Engineer: The target is a bacterial DUF2203 family protein: MNYQHTIHFTLEAANDKLDNIKADIEEMMNLKRKLDQKGFDVYSHSYLGGSGPNGQGAFPEEMEGLINILRRLNDDGVIVKGIDRGLVDFPHLRNNGEEVYLCWKYGEGDINWWHTIPDGFSGRRNISEL

The starting antibody Fv, with heavy (HC) and light (LC) chains each numbered sequentially, is: VH: QVQLKESGPGLVAPSQSLSITCTVSGFSLTRYSVNWIRQPPGKGLEWLGMIEWQGGTLYNSALKSRLSITKDNSKSQVFLKMNSLQTDDTARYYCARDLSRLDPSLVFNYWGQGTLVTVSA VL: DIQMTQTTSSLSASLGDRVTISCRASHDVYHFLNWYQQKPDGTLKLLIYYIEYLQSGVPSRFSGSGSGTDYSLTISNLEQEDVATYFCQQSFADPATFGGGTKLEIK

Predicted structure:
């Protein structure tokens, strides 16, 4: 087996995890909005591939809070695909052995969508086809 | 400074195809999504679709069968193609940058000036 | 699709007035509600995103509020450059959809 991820969720486990992380996803979105209002580029942080803050000084407290949330989600195997929309993917193994993503966006209730890893959000299919 | 500028044909005959180019500067197409929005004369705004920083596309389902959005990252250009034009496709066509770096928010923080396309025999 | 409705298509006000423009969504948009200004020449710019956050460079006399399906844009101390058409837009669901616009004129 040559899977991209080591942590995989059943649909039931992903929905259970989602219930536990919804508050973190809401706070993630809130912190991003606050940082945008302050004029900070969140992608300047090294965790998101950046070189650190422009000029002098440390990142504001909101930035460290955001990064801490992203780290916790990643450690749980949850893939954040969009900070602003609360878009997350859960790695999943279909019965045929195919590795896919269960896909959820803030406000959608239980998970109803999935997509192949290369198709992304725009190629998501209803869970009835899983 | 972020800029987007649309360049299109002006006048197109019905049943033909529309091609519009959005040329961008002040940001990279490898980091931001670009959207297409149109406005028929005297009417409201309609989102057509977008191309993400990785090259994935998302289209308004009402128009999906007629739309194609592509880009050339090295030329800083995004391309809209629309097939099978009708007179009600007459509109001002805008390109706009997504607010969010990388994954899109569908919030449009910088707009081109728009280009008028008239579909007439 | 989520339908966005601005029932007031035009309104007139005097310089210095406070004006409020309303927007209703057919479904809850979960804070994903944005406002745009279109000048008479067709130029569009973002004013407010996620209900209440001002885009960089937008004067503080613009403010937004609302929740669920009901949203408002308020312009305090109306100025001549505020003559424009104002659109709400939801960014919660695909496709992104806009209200029909509210044209603001100075008496």
């Amino acid at each position: 087996m040559n899977y991209q991820h080591t942590i995989h969720f059943t649909l039931e486990a992903a929905n259970d995890k989602l219930d536990n992380i919804k508050a973190d996803i809401e706070e993630m979105m809130n912190l991003k909005r606050k940082l945008d209002q302050k004029g900070f580029d969140v992608y300047s942080h090294s965790y998101l591939g950046g070189s650190g803050p422009n000029g002098q000084g440390a990142f504001p407290e909101e930035m460290e809070g955001l990064i801490n949330i992203l780290r916790r989600l990643n450690d749980d195997g949850v893939i954040v695909k969009g900070i602003d929309r609360g878009l997350v993917d859960f790695p999943h193994l279909r019965n045929n052995g195919e590795e896919v993503y269960l896909c959820w966006k803030y406000g959608e209730g239980d998970i109803n969508w999935w997509h192949t890893i290369p198709d992304g959000f725009s190629g998501r299919r209803n869970i009835s086809e899983l | 400074q972020v800029q987007l500028k649309e360049s299109g044909p002006g006048l197109v005959a019905p049943s033909q195809s529309l091609s519009i180019t959005c040329t961008v500067s002040g940001f990279s197409l490898t980091r931001y999504s670009v959207n297409w929005i149109r406005q028929p004369p005297g009417k409201g705004l309609e989102w057509l679709g977008m191309i993400e920083w990785q090259g994935g596309t998302l289209y308004n389902s009402a128009l999906k069968s007629r739309l194609s959005i592509t880009k050339d990252n090295s030329k800083s250009q995004v391309f809209l193609k629309m097939n099978s034009l009708q007179t009600d496709d007459t509109a001002r066509y805008y390109c706009a940058r997504d607010l969010s770096r990388l994954d899109p928010s569908l919030v449009f923080n910088y707009w081109g000036q728009g280009t008028l396309v008239t579909v007439s025999a | 699709d989520i339908q966005m409705t601005q029932t007031t298509s035009s309104l007139s006000a005097s310089l210095g007035d406070r004006v409020t423009i309303s927007c209703r969504a057919s479904h809850d948009v979960y804070h994903f509600l944005n406002w745009y200004q279109q000048k008479p020449d067709g130029t569009l710019k973002l004013l407010i995103y996620y209900i209440e956050y001002l885009q960089s460079g937008v004067p503080s006399r613009f403010s937004g509020s609302g929740s669920g399906t009901d949203y408002s844009l308020t312009i305090s101390n109306l100025e001549q450059e505020d003559v424009a058409t104002y659109f709400c837009q939801q960014s919660f669901a695909d496709p992104a959809t806009f209200g029909g616009g509210t044209k603001l004129e100075i008496k």

Analyst: All structures and binding outcomes here are computed predictions, not measurements.

Engineer: The first step pairs HC T57S with HC R101E. Thr57's backbone hydrogen-bonds to target Ser122, while Arg101 forms a salt bridge with target Asp41 and rests against Tyr43. Which way does binding move?

Analyst: Predicted binding hardly moves, so the starting design remains the current lead. Ser57 only grazes Ser122, Glu101 keeps the Tyr43 contact but puts like charge near Asp41, and LC Tyr49 loses its hydrogen bond to target Gln37. The salt bridge may be dispensable, though the pairing obscures each mutation's effect.

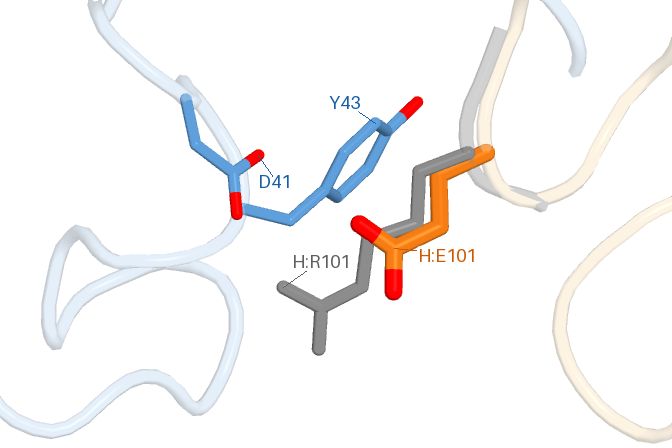
HC R101E beside target Asp41 and Tyr43, with the old side chain gray, the new one orange and target residues blue. Each close-up shows one of several predicted models, with close polar atoms joined by dashes; the text follows the consensus of the predictions, so the two can differ.

Engineer: LC Ala93 just brushes target Lys105. Does A93S tighten or loosen the complex?

Analyst: Neither; modelled binding is about the same, and alanine stays. Ser93 makes no lasting target contact, so its hydroxyl seems to add nothing.

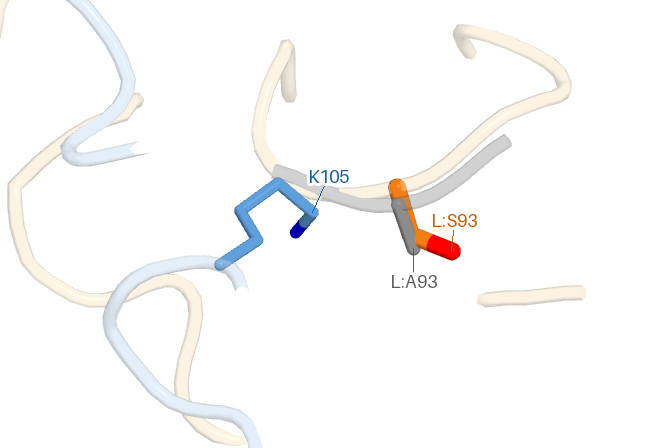
LC A93S with target Lys105.

Engineer: LC Tyr50 lies against target Arg33. Does Y50N help, hurt or make no difference?

Analyst: It hurts predicted binding and is dropped. Asn50 still meets Arg33, but the bond from LC Tyr49 to target Gln37 disappears. A small amide probably supports arginine less well than a broad aromatic ring.

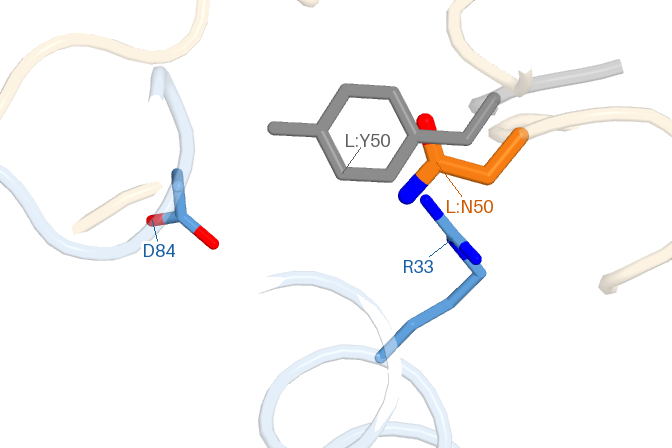
LC Y50N with target Arg33 and Asp84.

Engineer: LC Phe32 sits against target Arg85 and Tyr106. Where does F32L send binding?

Analyst: Downward in the prediction, so phenylalanine stays. Leu32 only skims target Asp84 and Arg85. HC Leu106 gains contact with Arg85, but LC Tyr49 again loses its bond. Leucine likely lacks the reach and flat face this spot needs.

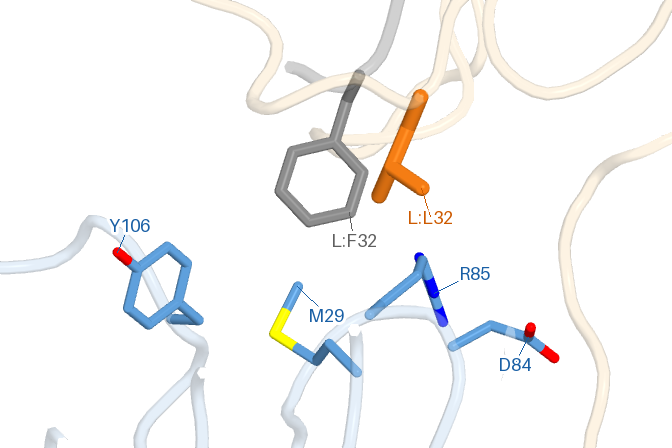
LC F32L with target Met29, Asp84, Arg85 and Tyr106.

Engineer: LC Phe92 touches target Gly107, and its backbone hydrogen-bonds to Lys105. Is the complex tighter or looser with F92L?

Analyst: Tighter in the model, making this the current lead. Leu92 keeps the backbone bond and gives up Gly107. That bond needs no ring, which may be why leucine is tolerated, but the contacts don't explain the gain.

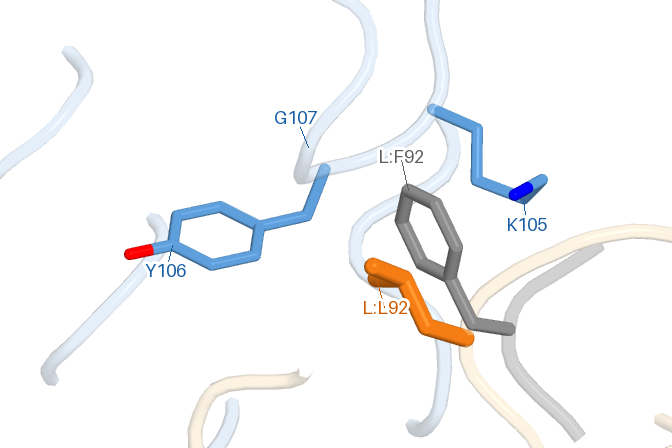
LC F92L with target Lys105, Tyr106 and Gly107.

Engineer: LC Tyr53 leans on target Arg33 and Gln37. How do you rate Y53E?

Analyst: It hurts modelled binding and is not kept. Glu53 touches and hydrogen-bonds to Gln37 but leaves Arg33. Despite glutamate's complementary charge, the ring's coverage of that arginine appears to be worth more.

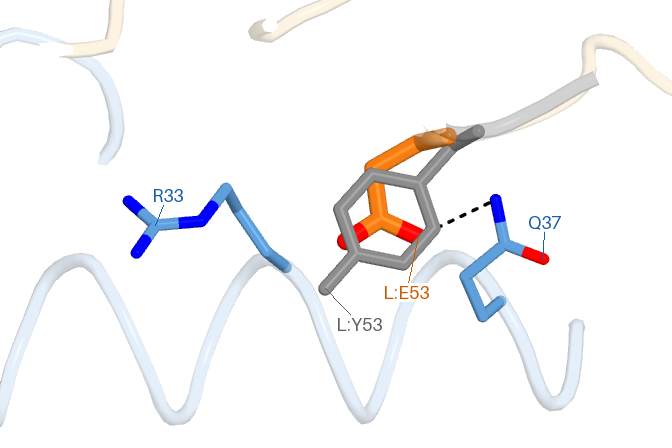
LC Y53E with target Arg33 and Gln37.

Engineer: And which direction does binding take when LC Y53R replaces that same tyrosine?

Analyst: Steeply downward, as predicted by the model, so Tyr53 remains. Arg53 contacts target Gln37 but brings positive charge close to Arg33. Repulsion on top of the lost ring would explain why it fares worse than glutamate.

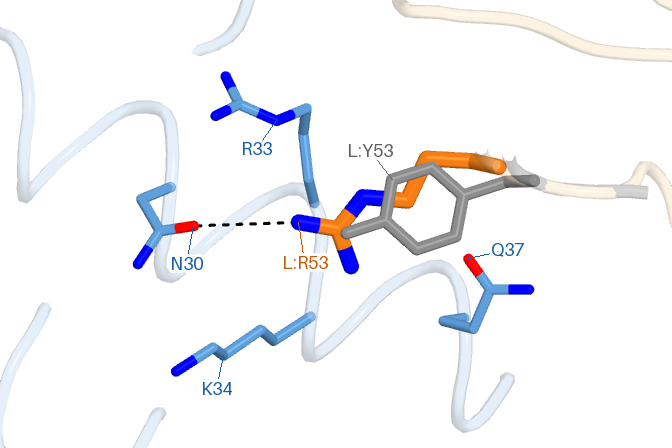
LC Y53R with target Asn30, Arg33, Lys34 and Gln37.

Engineer: In the current lead, HC Asp103, in the third heavy-chain binding loop, rests on target Gly82. Does D103E tighten or loosen things?

Analyst: It tightens the modelled complex and is carried forward. Glu103 lies along target Gly82, Ile83 and Asp84, hydrogen-bonding to Tyr43 and to the backbone of Ile83 and Asp84. The extra methylene apparently brings the carboxylate within reach of these partners, outweighing the like charge of nearby Asp84.

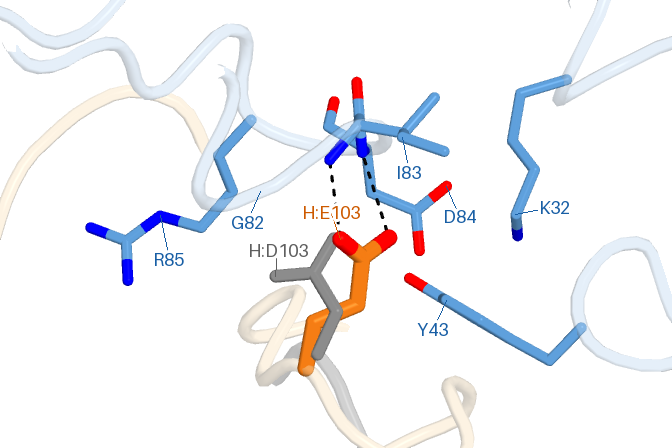
HC D103E with target Tyr43, Gly82, Ile83 and Asp84.

Engineer: LC A93S comes up again on this background, with Ala93 still brushing target Lys105. Helpful, harmful or neutral?

Analyst: Harmful to predicted binding this time, so it is set aside. Ser93 brushes Lys105 just as alanine does, and the contacts offer no explanation.

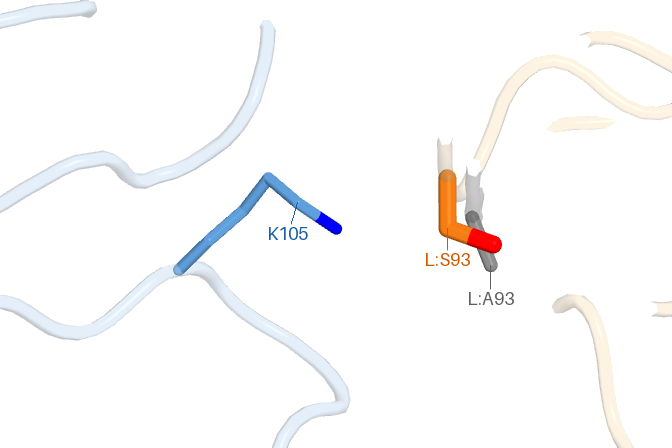
LC A93S beside target Lys105.

Engineer: HC Leu102 presses against target Tyr43. How does binding shift with L102Y?

Analyst: Computed binding declines, and leucine stays. Tyr102 still meets Tyr43, but neighbouring HC Glu103 picks up target Lys81 while losing its Ile83 contact and its bonds to the Ile83 and Asp84 backbone. The bulkier ring plausibly pushes the glutamate out of position.

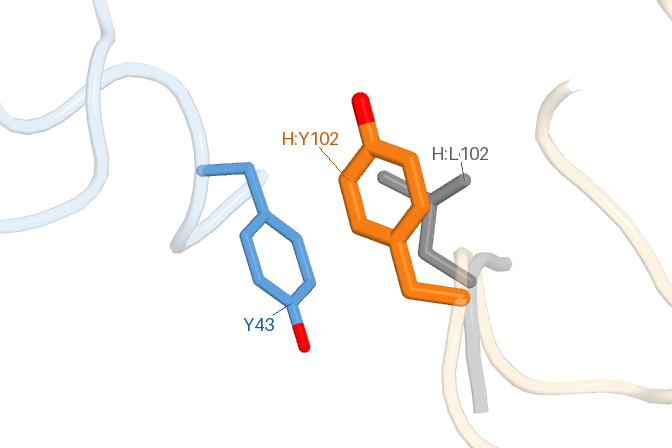
HC L102Y with target Tyr43.

Engineer: Next, HC E103M comes with HC S105Y. Glu103 bonds to target Tyr43 and the Ile83 and Asp84 backbone, while Ser105 lightly touches Asp84 and Arg85. Tighter or looser?

Analyst: Far looser in the model, and neither is kept. The antibody has no reliable placement, so new contacts can't be read. Methionine cannot reproduce glutamate's hydrogen bonds, and tyrosine may crowd the loop, but their effects can't be separated.

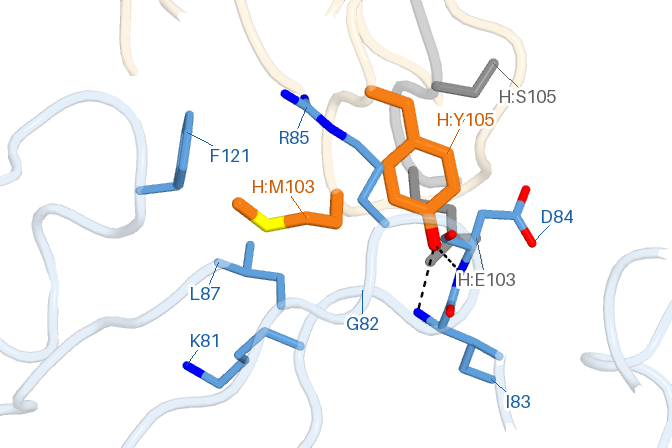
HC E103M and S105Y with target Gly82, Ile83, Asp84 and Arg85.

Engineer: How do you rate HC L58V together with LC Y53N? Leu58 grazes target Phe121, and Tyr53 covers target Arg33 and Gln37.

Analyst: The pair hurts predicted binding badly and is discarded. The bound arrangement is too uncertain to describe. Losing the ring would fit the other results at LC position 53, though valine may contribute.

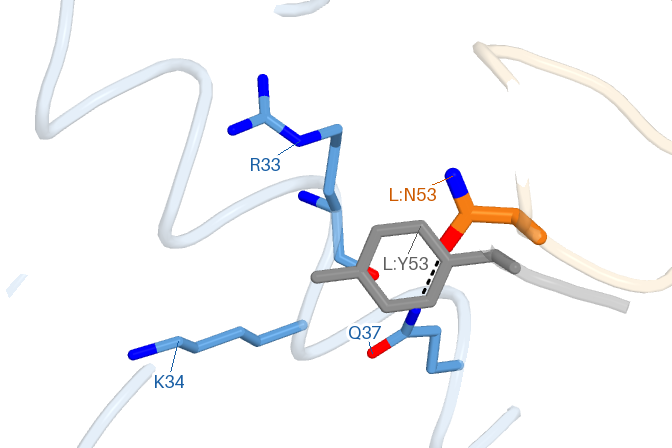
LC Y53N with target Arg33, Lys34 and Gln37.

Engineer: LC Tyr30 contacts target Tyr106 and Gly107. Does binding go up or down with Y30K?

Analyst: Up; predicted binding improves, and the mutation joins the current lead. Lys30 lies against Tyr106 and no longer against Gly107. Its aliphatic stem may stand in for the ring, but no salt bridge appears, and the source of the gain is unclear.

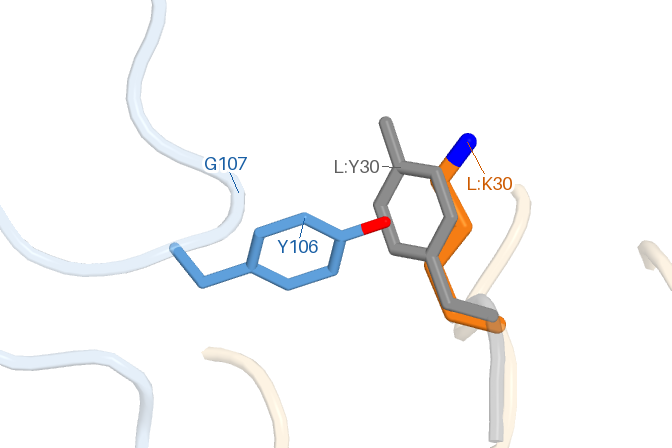
LC Y30K with target Tyr106 and Gly107.

Engineer: HC Ser100 hydrogen-bonds to target Asp84. What does S100T do to the complex?

Analyst: It greatly loosens the modelled complex, so serine stays. Thr100 touches Asp84 without the hydrogen bond, and HC Glu103 loses its bonds to target Tyr43 and the Ile83 backbone. A new backbone bond from HC Pro104 to target Arg85 doesn't compensate. The added methyl probably distorts a closely fitted loop.

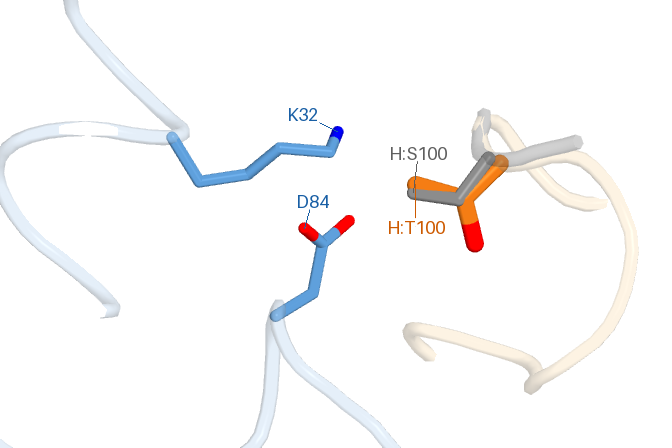
HC S100T with target Lys32 and Asp84.

Engineer: HC Arg101 has its salt bridge to target Asp41. Does R101G help or hurt?

Analyst: It hurts severely in the prediction, and arginine is retained. Gly101 scarcely reaches target Tyr43. HC Glu103 loses its packing against target Asp84, and LC Leu92 against Tyr106, although HC Pro104 gains a backbone bond to Arg85. Since glutamate here is tolerated alongside T57S, the missing bridge is unlikely to be the whole story. Glycine may make the loop too flexible.

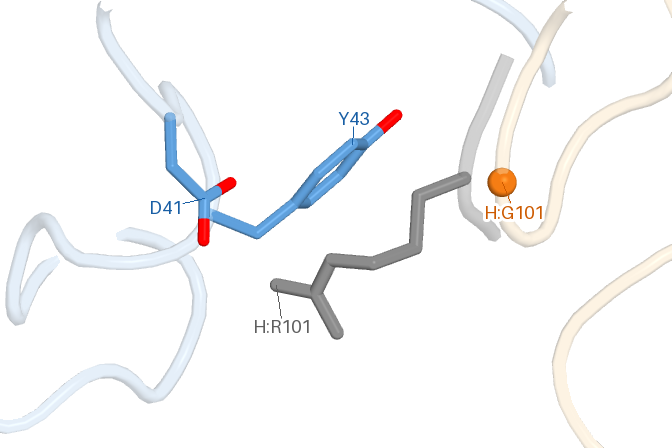
HC R101G with target Asp41 and Tyr43.

Engineer: HC Leu106 now rests against target Arg85. Which way does L106E move binding?

Analyst: Neither way appreciably in the model, so the current lead stands. Glu106 only grazes Arg85, LC Asp94 loses its salt bridge to that arginine, and HC Leu58 comes off target Phe121. An opposite charge nearby need not form a pair, though why these losses cost so little is unclear.

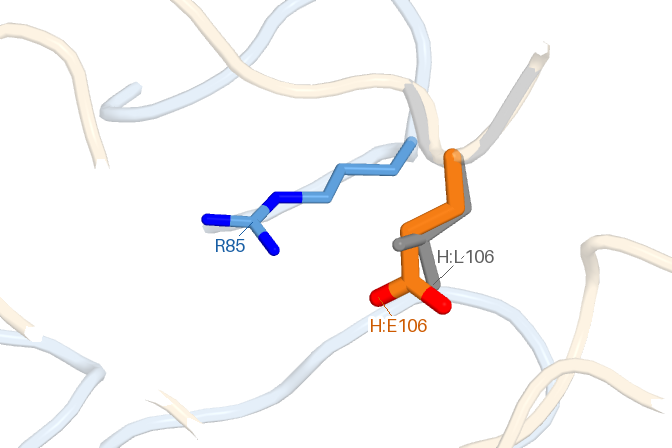
HC L106E with target Arg85.

Engineer: HC L99K comes with HC P104I. Leu99 has no consistent target contact, and Pro104 just skims target Arg85. Do they tighten or loosen the complex?

Analyst: They tighten the predicted complex, and both are kept. Lys99 forms a salt bridge with target Asp36, and Ile104 settles against Arg85. The charge pair, the added packing or both could account for the gain.

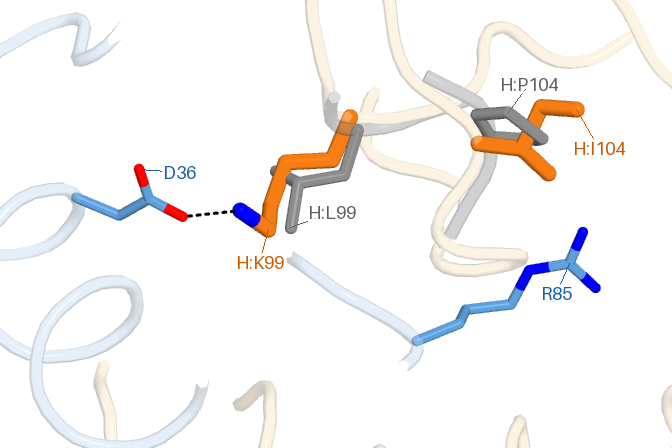
HC L99K and P104I with target Asp36 and Arg85.

Engineer: Which design comes out best overall?

Analyst: The one carrying LC Y30K and F92L with HC L99K, D103E and P104I. It is predicted to bind far better than the start, with a confidently modelled interface.

Its sequence is: VH: QVQLKESGPGLVAPSQSLSITCTVSGFSLTRYSVNWIRQPPGKGLEWLGMIEWQGGTLYNSALKSRLSITKDNSKSQVFLKMNSLQTDDTARYYCARDKSRLEISLVFNYWGQGTLVTVSA VL: DIQMTQTTSSLSASLGDRVTISCRASHDVKHFLNWYQQKPDGTLKLLIYYIEYLQSGVPSRFSGSGSGTDYSLTISNLEQEDVATYFCQQSLADPATFGGGTKLEIK

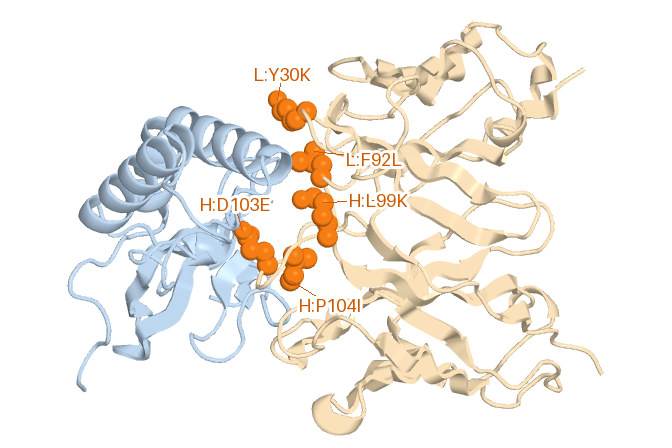
The whole final complex, with the target pale blue, the binder pale orange and side chains that differ from the start as orange spheres.

Engineer: What does this target want from a binder?

Analyst: The predictions favor a heavy-chain loop fitted closely to target Tyr43 and the stretch from Gly82 to Arg85. That means a small hydroxyl at HC 100 for Asp84, leucine at HC 102 against Tyr43, and glutamate at HC 103, long enough to bond with the target backbone. HC Arg101 pairs with Asp41, while HC Lys99 and Ile104, favored as a pair, engage Asp36 and Arg85.

On the light chain, they favor aromatic rings at LC 50 and 53 over the target helix bearing Arg33 and Gln37, and at LC 32 against Arg85 and Tyr106. At LC 30 and 92, beside target Tyr106, lysine and leucine respectively do better than the original rings.

They argue against shrinking the rings at LC 32, 50 or 53, putting positive charge beside target Arg33, adding bulk at HC 100 or 102, or placing glycine at HC 101.